Scientist: A lone tryptophan sits in the helical site on our target, a tetratricopeptide repeat protein from Bryobacteraceae.

Target sequence: MSRLEAVRALVAQDPTNSRIRFMLCMEYLGASDWQQAVSELKELLARDANYVAAYYQAGRASEELGEEDAARAFYRDGIDAARRTGDAHALSELQAALDILG

Starting nanobody, numbered sequentially rather than by an antibody scheme: QVQLVESGGGLVQAGDSLTLSCAASGRAFRLMPMGWFRQHPGKEREFVASITARGGSTYYADSVKGRFTISRDDVKNMVYLQMNSLKPEDTAVYYCAAVFGLGLDEDNVDLAYWGQGTQVTVSS

Co-folded model of the target and the binder:
Amino acid sequence: MSRLEAVRALVAQDPTNSRIRFMLCMEYLGASDWQQAVSELKELLARDANYVAAYYQAGRASEELGEEDAARAFYRDGIDAARRTGDAHALSELQAALDILG
Amino acid sequence: QVQLVESGGGLVQAGDSLTLSCAASGRAFRLMPMGWFRQHPGKEREFVASITARGGSTYYADSVKGRFTISRDDVKNMVYLQMNSLKPEDTAVYYCAAVFGLGLDEDNVDLAYWGQGTQVTVSS
């Protein structure tokens, strides 16, 4: 069983666990499969809109795809989530990423 | 596939300097916060330093502030730990770590990719 198949099985066993689903996203990110990474990060965020790290990673992966408007949208949504959760570090990182992108 | 390989460890004397290097493979490197942890004999791994993916922020354990400096080179896919004014208490296996997310910390260390470690020994 591949590592990807093992992580998919973990997600199936605990489908509401955002950290386990982020592990699946990490498998695609680590393989530089930006398209699948964004797809899975969107699924995570649909289930947990406050998982702030996922907005950041989706934005960075969208930049790798050359999809700058999508990246800006992820960063803006991430800023909103960082404000909702009071995460000043995340807010700073997301704002910097948005500023760099223009 | 993310792979991390540390180098630069060795035996030095108190007061010496040493530079550790971490070579990362894969295109995902520039998306990843990076850091260094160390493990003293018989103890659990402890945080040493971290740097954000964009390289704008660095963080240090109190025990190494002012002596150690973390840096990254996204062209070479390298992370460095410059260790100055070494003490016997710095003797440990040093591990490079990488995560996806906003920063490397105790909340996401269980999701980290790890290198094999490099031994640093500081004699008095």

What meets that tryptophan?

Colleague: The binder's Leu31, in CDR1, rests against it at target position 34. All structures and outcomes here are computed, not measured. Edited residues always belong to the binder, and the partners they touch to the target.

Scientist: The first trial is Phe100Tyr. This CDR3 ring lies against Phe22, Met26, Leu29, Gly30 and Gln57.

Colleague: Computed binding drops sharply, and no reliable complex emerges. The largely greasy patch probably has no room or partner for a hydroxyl.

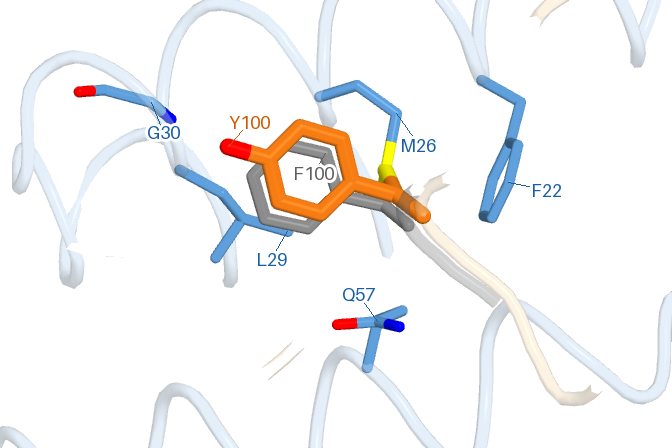
Phe100Tyr near Phe22, Met26 and Leu29, with the old side chain gray, the new one orange and target residues blue. Here and below, any dashes link polar atoms that lie close in one sampled model; the description keeps to bonds found in a majority of the models.

Scientist: What about Thr52Asp+Leu102Met+Tyr113Phe? Thr52 in CDR2 touches Glu93. In CDR3, Leu102 nestles among Val52, Ala53, Tyr56, Ala90 and Glu93, while Tyr113 meets Met26.

Colleague: It ranks far lower, with no dependable binding mode. Aspartate could repel Glu93, but the edits can't be separated.

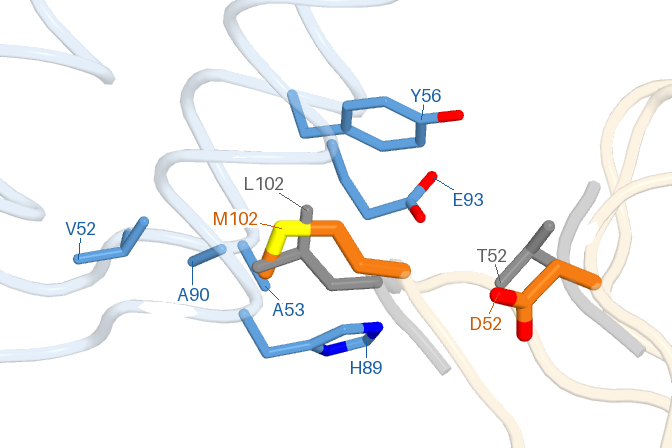
Leu102Met and Thr52Asp near the target's Tyr56, Ala90 and Glu93.

Scientist: Gly101Asp+Gly103Ile replaces two CDR3 glycines. The first grazes Phe22, Ala53, Tyr56 and Gln57, the second His89.

Colleague: This outperforms the start in silico and becomes the best design so far. Ile103 packs against His89, Asp101 makes little contact, and the binder's Arg27 gains a salt bridge to the target's Glu64, though two backbone hydrogen bonds disappear. Added packing or a stiffer loop may help.

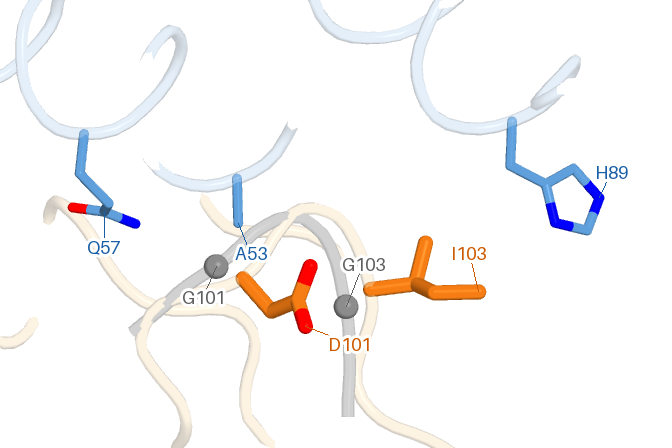
Gly101Asp and Gly103Ile with the target's Ala53, Gln57 and His89.

Scientist: Building on that, Ala28Thr? This CDR1 alanine only brushes Leu29, Gly30, Ser32 and Trp34.

Colleague: Predicted affinity decreases greatly. Thr28 presses on Gly30, and the binder's Arg30 ends up near the target's like-charged Arg60. The branched side chain may nudge the loop out of place.

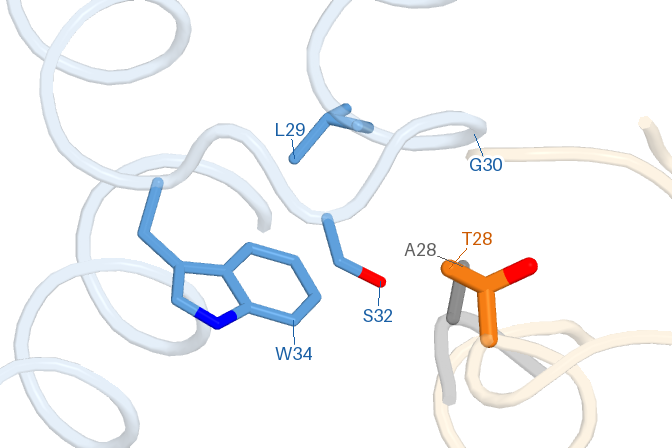
Ala28Thr beside the target's Leu29, Gly30, Ser32 and Trp34.

Scientist: Take Ala53Pro+Arg54Ser+Leu102Ile. In CDR2, Ala53 skims Tyr56 and Arg60, while Arg54 lies against Arg60 and Ile100 and pairs with Glu63. Leu102 occupies its pocket by Tyr56.

Colleague: It is predicted to bind much worse. Pro53 meets Tyr56, Ser54 hydrogen-bonds to Glu93, and Ile102 keeps the leucine's neighbors. Losing the arginine's salt bridge and packing is one plausible cause.

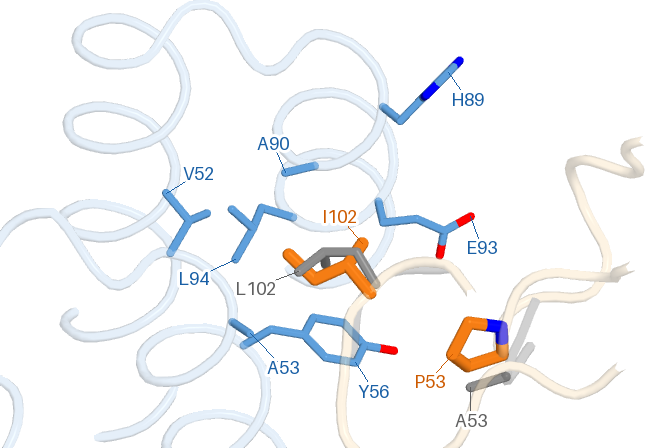
Leu102Ile and Ala53Pro around the target's Val52, Tyr56 and Glu93.

Scientist: And Ala28Asp+Ser57Val? Ala28 sits lightly by Gly30, and Ser57 in CDR2 just reaches Glu93.

Colleague: The pair underperforms heavily in silico, leaving the placement uncertain. That fits a cramped position 28, although the valine could contribute.

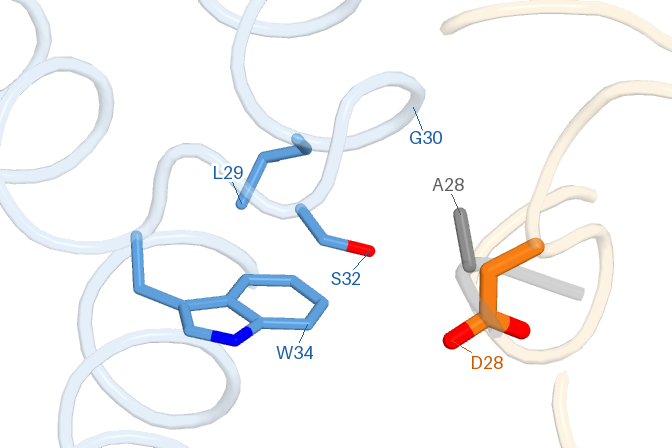
Ala28Asp by the target's Leu29, Gly30 and Trp34.

Scientist: In Arg27Tyr+Phe100Trp, CDR1's Arg27 starts out paired with Glu64, and Phe100 covers the Met26 patch.

Colleague: It ranks far lower and has no trustworthy fit. Tyrosine can't form that salt bridge, and tryptophan may be too bulky; either could matter.

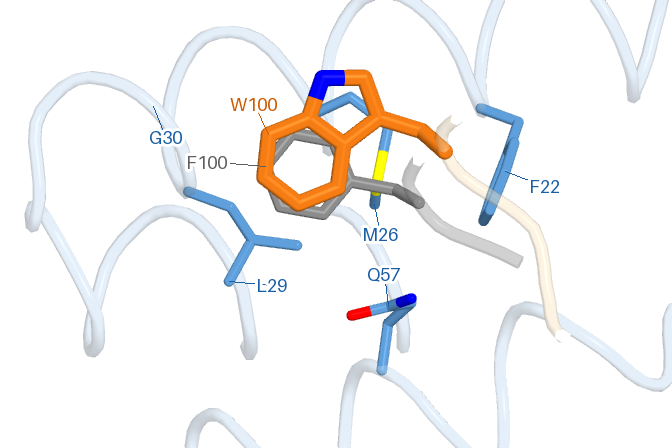
Phe100Trp with the target's Phe22, Met26 and Leu29.

Scientist: How does Pro33Ser fare? That CDR1 proline has no lasting target contact.

Colleague: Computed binding goes up, making this the best design so far. Ser33 also stays clear, but the binder's Arg54 and Phe100 gain backbone hydrogen bonds to Tyr56 and Gln57, respectively, and its Leu111 packs against Met23. Removing proline's constraint may let the loops settle.

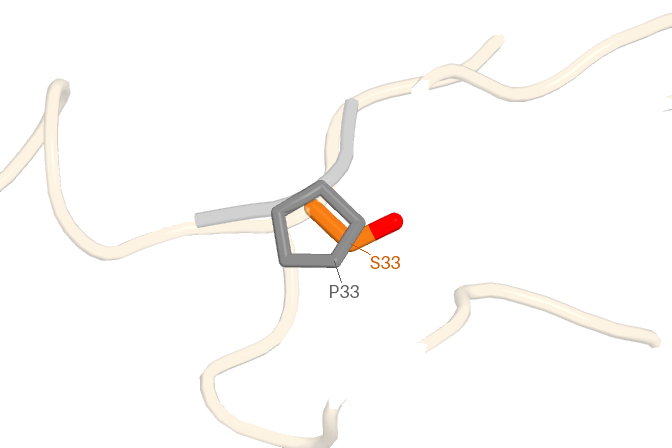
Pro33Ser, with no target residue near enough to draw.

Scientist: Then Leu102Tyr, where leucine touches Val52, Ala53, Tyr56, Ala90, Glu93 and now Leu94?

Colleague: Predicted affinity decreases. Tyr102 reaches His89 and hydrogen-bonds to Asp87, but gives up Val52, Ala53 and Leu94, and both newly gained backbone bonds vanish. The ring seems to fit this pocket less deeply.

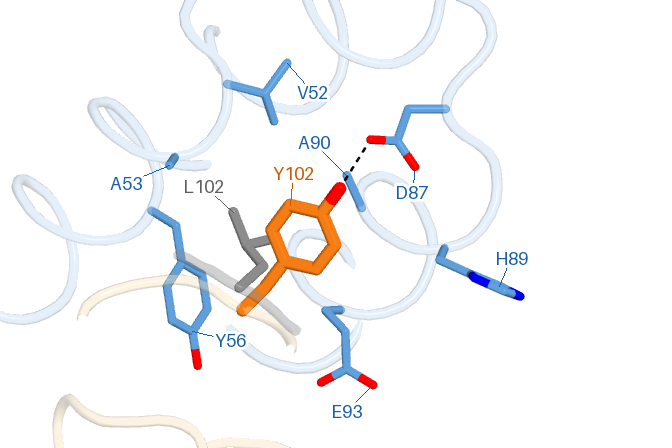
Leu102Tyr among the target's Val52, Tyr56, Asp87 and His89.

Scientist: Consider Ser33Ala+Gly55Ala+Val109Pro. Gly55 in CDR2 grazes Glu93 and Ala96; neither Ser33 nor CDR3's Val109 has a steady partner.

Colleague: It ranks higher and takes over as the best design so far. The edited positions' contacts are unchanged, while the binder's Asp110 gains packing against Arg19 and its Arg54 loses the bond to Tyr56. Contacts explain little here; alanine and proline might steady the loops.

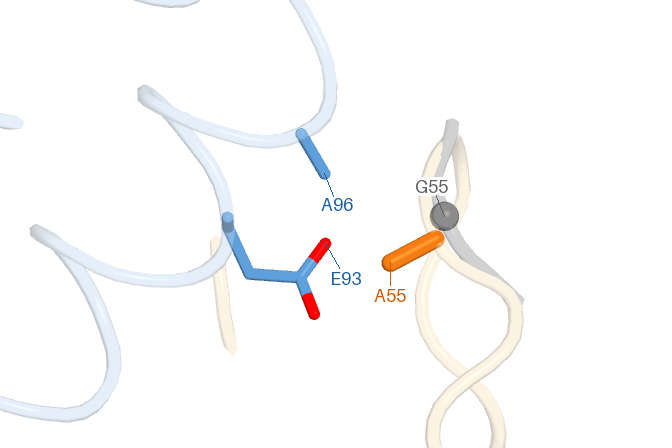
Gly55Ala near the target's Glu93 and Ala96.

Scientist: What of Phe100Gln+Ile103Tyr? Phe100 touches Phe22, Met26, Leu29 and Gln57, and Ile103 leans on His89.

Colleague: Computed binding falls steeply. Tyr103 still meets His89, but Gln100 retains only the backbone bond to Gln57, and CDR1 loses two backbone bonds. Uncovering the hydrophobic patch is a likely cost.

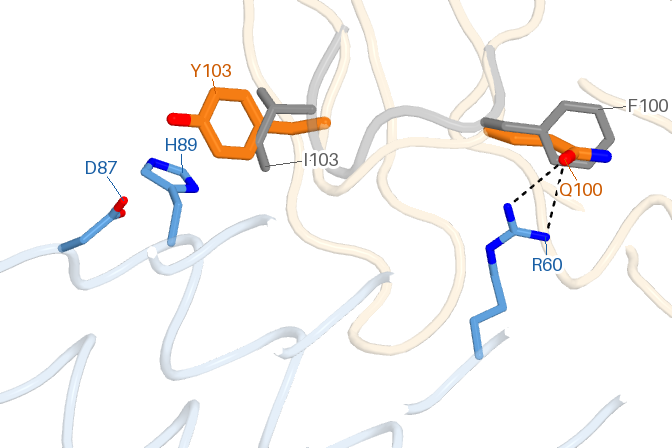
Phe100Gln and Ile103Tyr with the target's Arg60, Asp87 and His89, the old binder overlaid on the new pose.

Scientist: Tyr113Asp changes the ring resting on Met26.

Colleague: That is predicted to bind worse. Asp113 finds no steady partner, and the binder's Asp110 stops packing against Arg19. A short, charged side chain presumably can't cover methionine as the ring does.

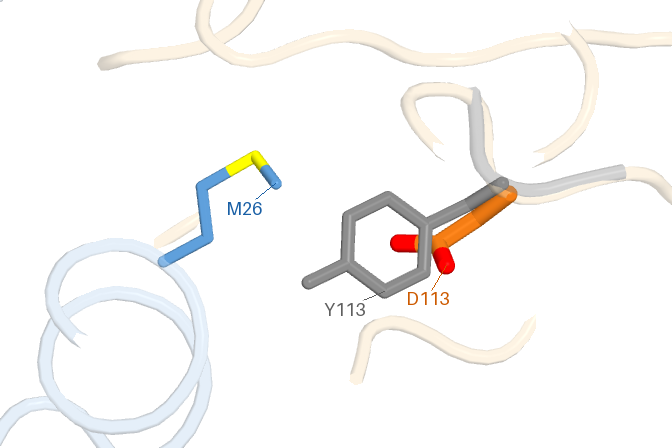
Tyr113Asp beside the target's Met26.

Scientist: And Asp101Gly+Leu111Phe? Asp101 brushes Phe22 and Ala53, while Leu111 in CDR3 spans Arg19, Met23 and Met26.

Colleague: It underperforms by a wide margin in silico. Gly101 makes only glancing contact, Phe111 has no steady partner, and the binder's Phe100 and Tyr113 lose Phe22 and Met26, respectively. Extra bulk or a looser backbone could unseat CDR3.

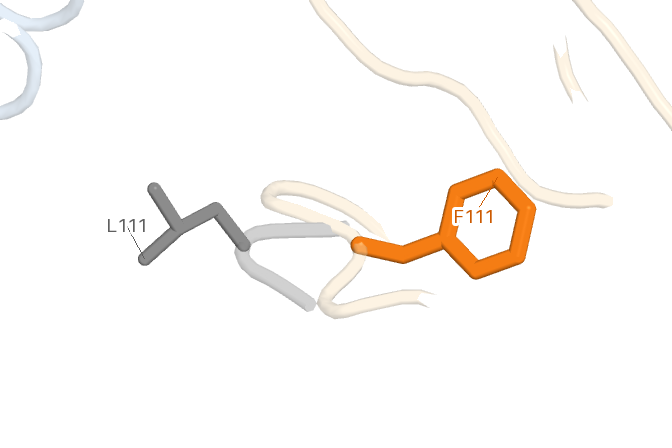
Leu111Phe, with the old binder overlaid on the new pose and no target residue near enough to draw.

Scientist: Take Leu31Pro+Ser57Gly+Phe100Trp. Leu31 touches Trp34 and Arg60 and bonds through its backbone to Gln57. Ser57 now hydrogen-bonds to Glu93, and Phe100 covers its usual patch.

Colleague: Predicted affinity decreases drastically, with no convincing complex. Proline lacks a backbone NH, glycine a hydroxyl, and tryptophan adds bulk, so there are several possible causes.

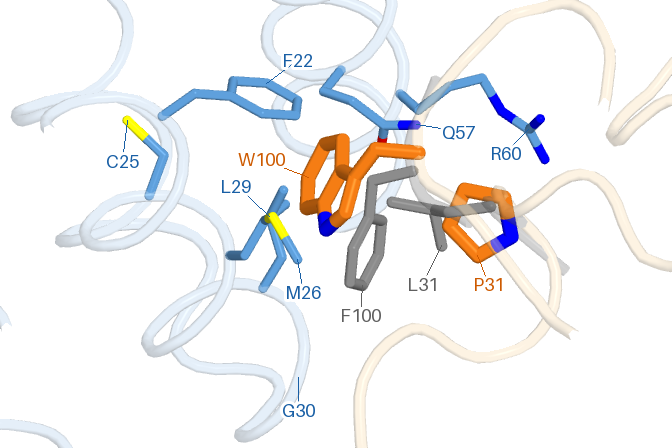
Phe100Trp and Leu31Pro near the target's Met26, Gln57 and Arg60, the variant overlaid on the earlier design's pose.

Scientist: What does Ser57His do, given serine's hydrogen bond to Glu93?

Colleague: It ranks about level, so serine stays. Histidine bonds to Glu93 too, suggesting that either donor serves.

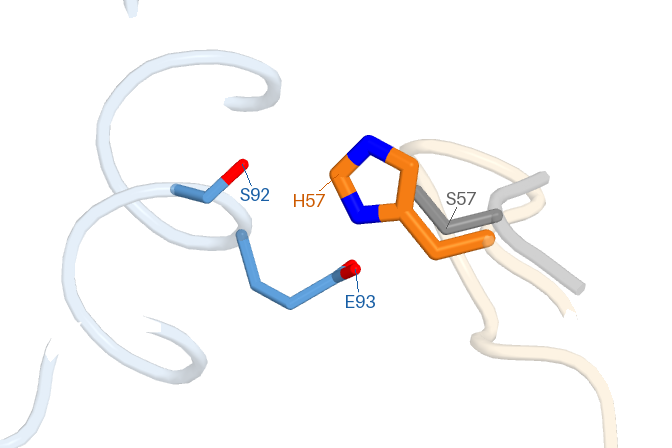
Ser57His near the target's Ser92 and Glu93.

Scientist: And Ala53Thr+Phe100Leu? Ala53 skims Tyr56 and Arg60; Phe100 touches Phe22, Met26, Leu29 and Gln57.

Colleague: Computed binding goes far down. Thr53 hydrogen-bonds to Tyr56 and Glu93, but Leu100 holds only Met26 and Leu29, and the binder's Leu102 loses Val52 and Leu94. Leucine may underfill the patch, or threonine may shift the binder.

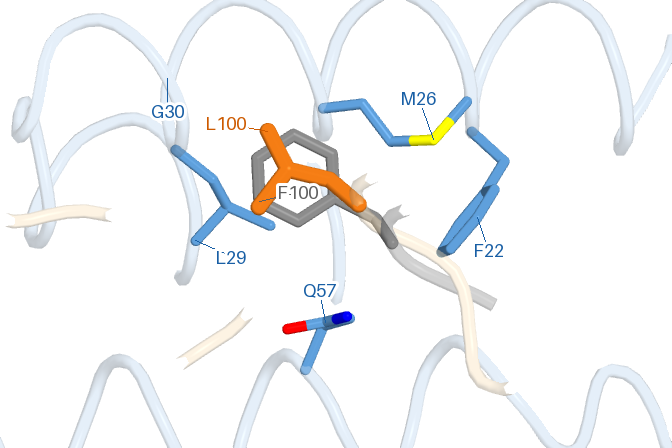
Phe100Leu with the target's Phe22, Met26, Leu29 and Gln57.

Scientist: Which design comes out on top?

Colleague: The one carrying Pro33Ala+Gly55Ala+Gly101Asp+Gly103Ile+Val109Pro. It is predicted to bind far better than the start, with a confidently modelled interface.

Its sequence: QVQLVESGGGLVQAGDSLTLSCAASGRAFRLMAMGWFRQHPGKEREFVASITARAGSTYYADSVKGRFTISRDDVKNMVYLQMNSLKPEDTAVYYCAAVFDLILDEDNPDLAYWGQGTQVTVSS

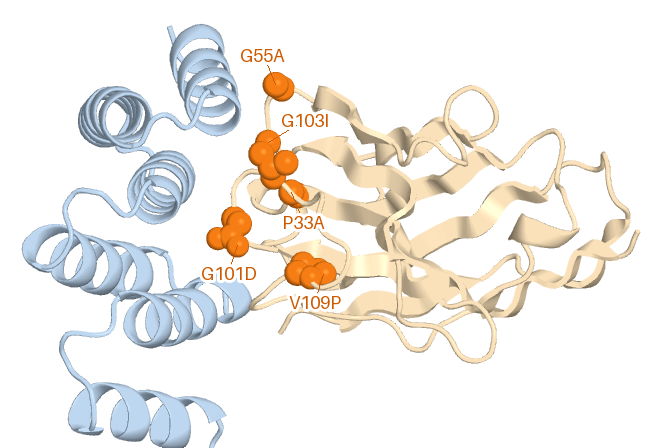
The final complex, target pale blue and binder pale orange, with side chains that differ from the start as orange spheres.

Scientist: What does this target want from a binder?

Colleague: The predictions favor closely fitted hydrophobic side chains: binder Phe100 on the Phe22, Met26 and Leu29 patch, Leu102 in the pocket by Val52 and Leu94, Leu111 and Tyr113 over Met26, Leu31 against Trp34, and Ile103 against His89.

Around them, the binder's Arg30, Arg54 and Asp110 pair with the target's Glu64, Glu63 and Arg19, respectively, while its Thr52 and a donor at 57 hydrogen-bond to Glu93. Serine or alanine is favored over proline at binder position 33.

Single edits argue against tyrosine at 100 or 102, threonine at 28 and aspartate at 113. Every other replacement of Phe100 also ranks far lower, though always alongside other edits. The predictions favor keeping that core and adjusting the loops around it.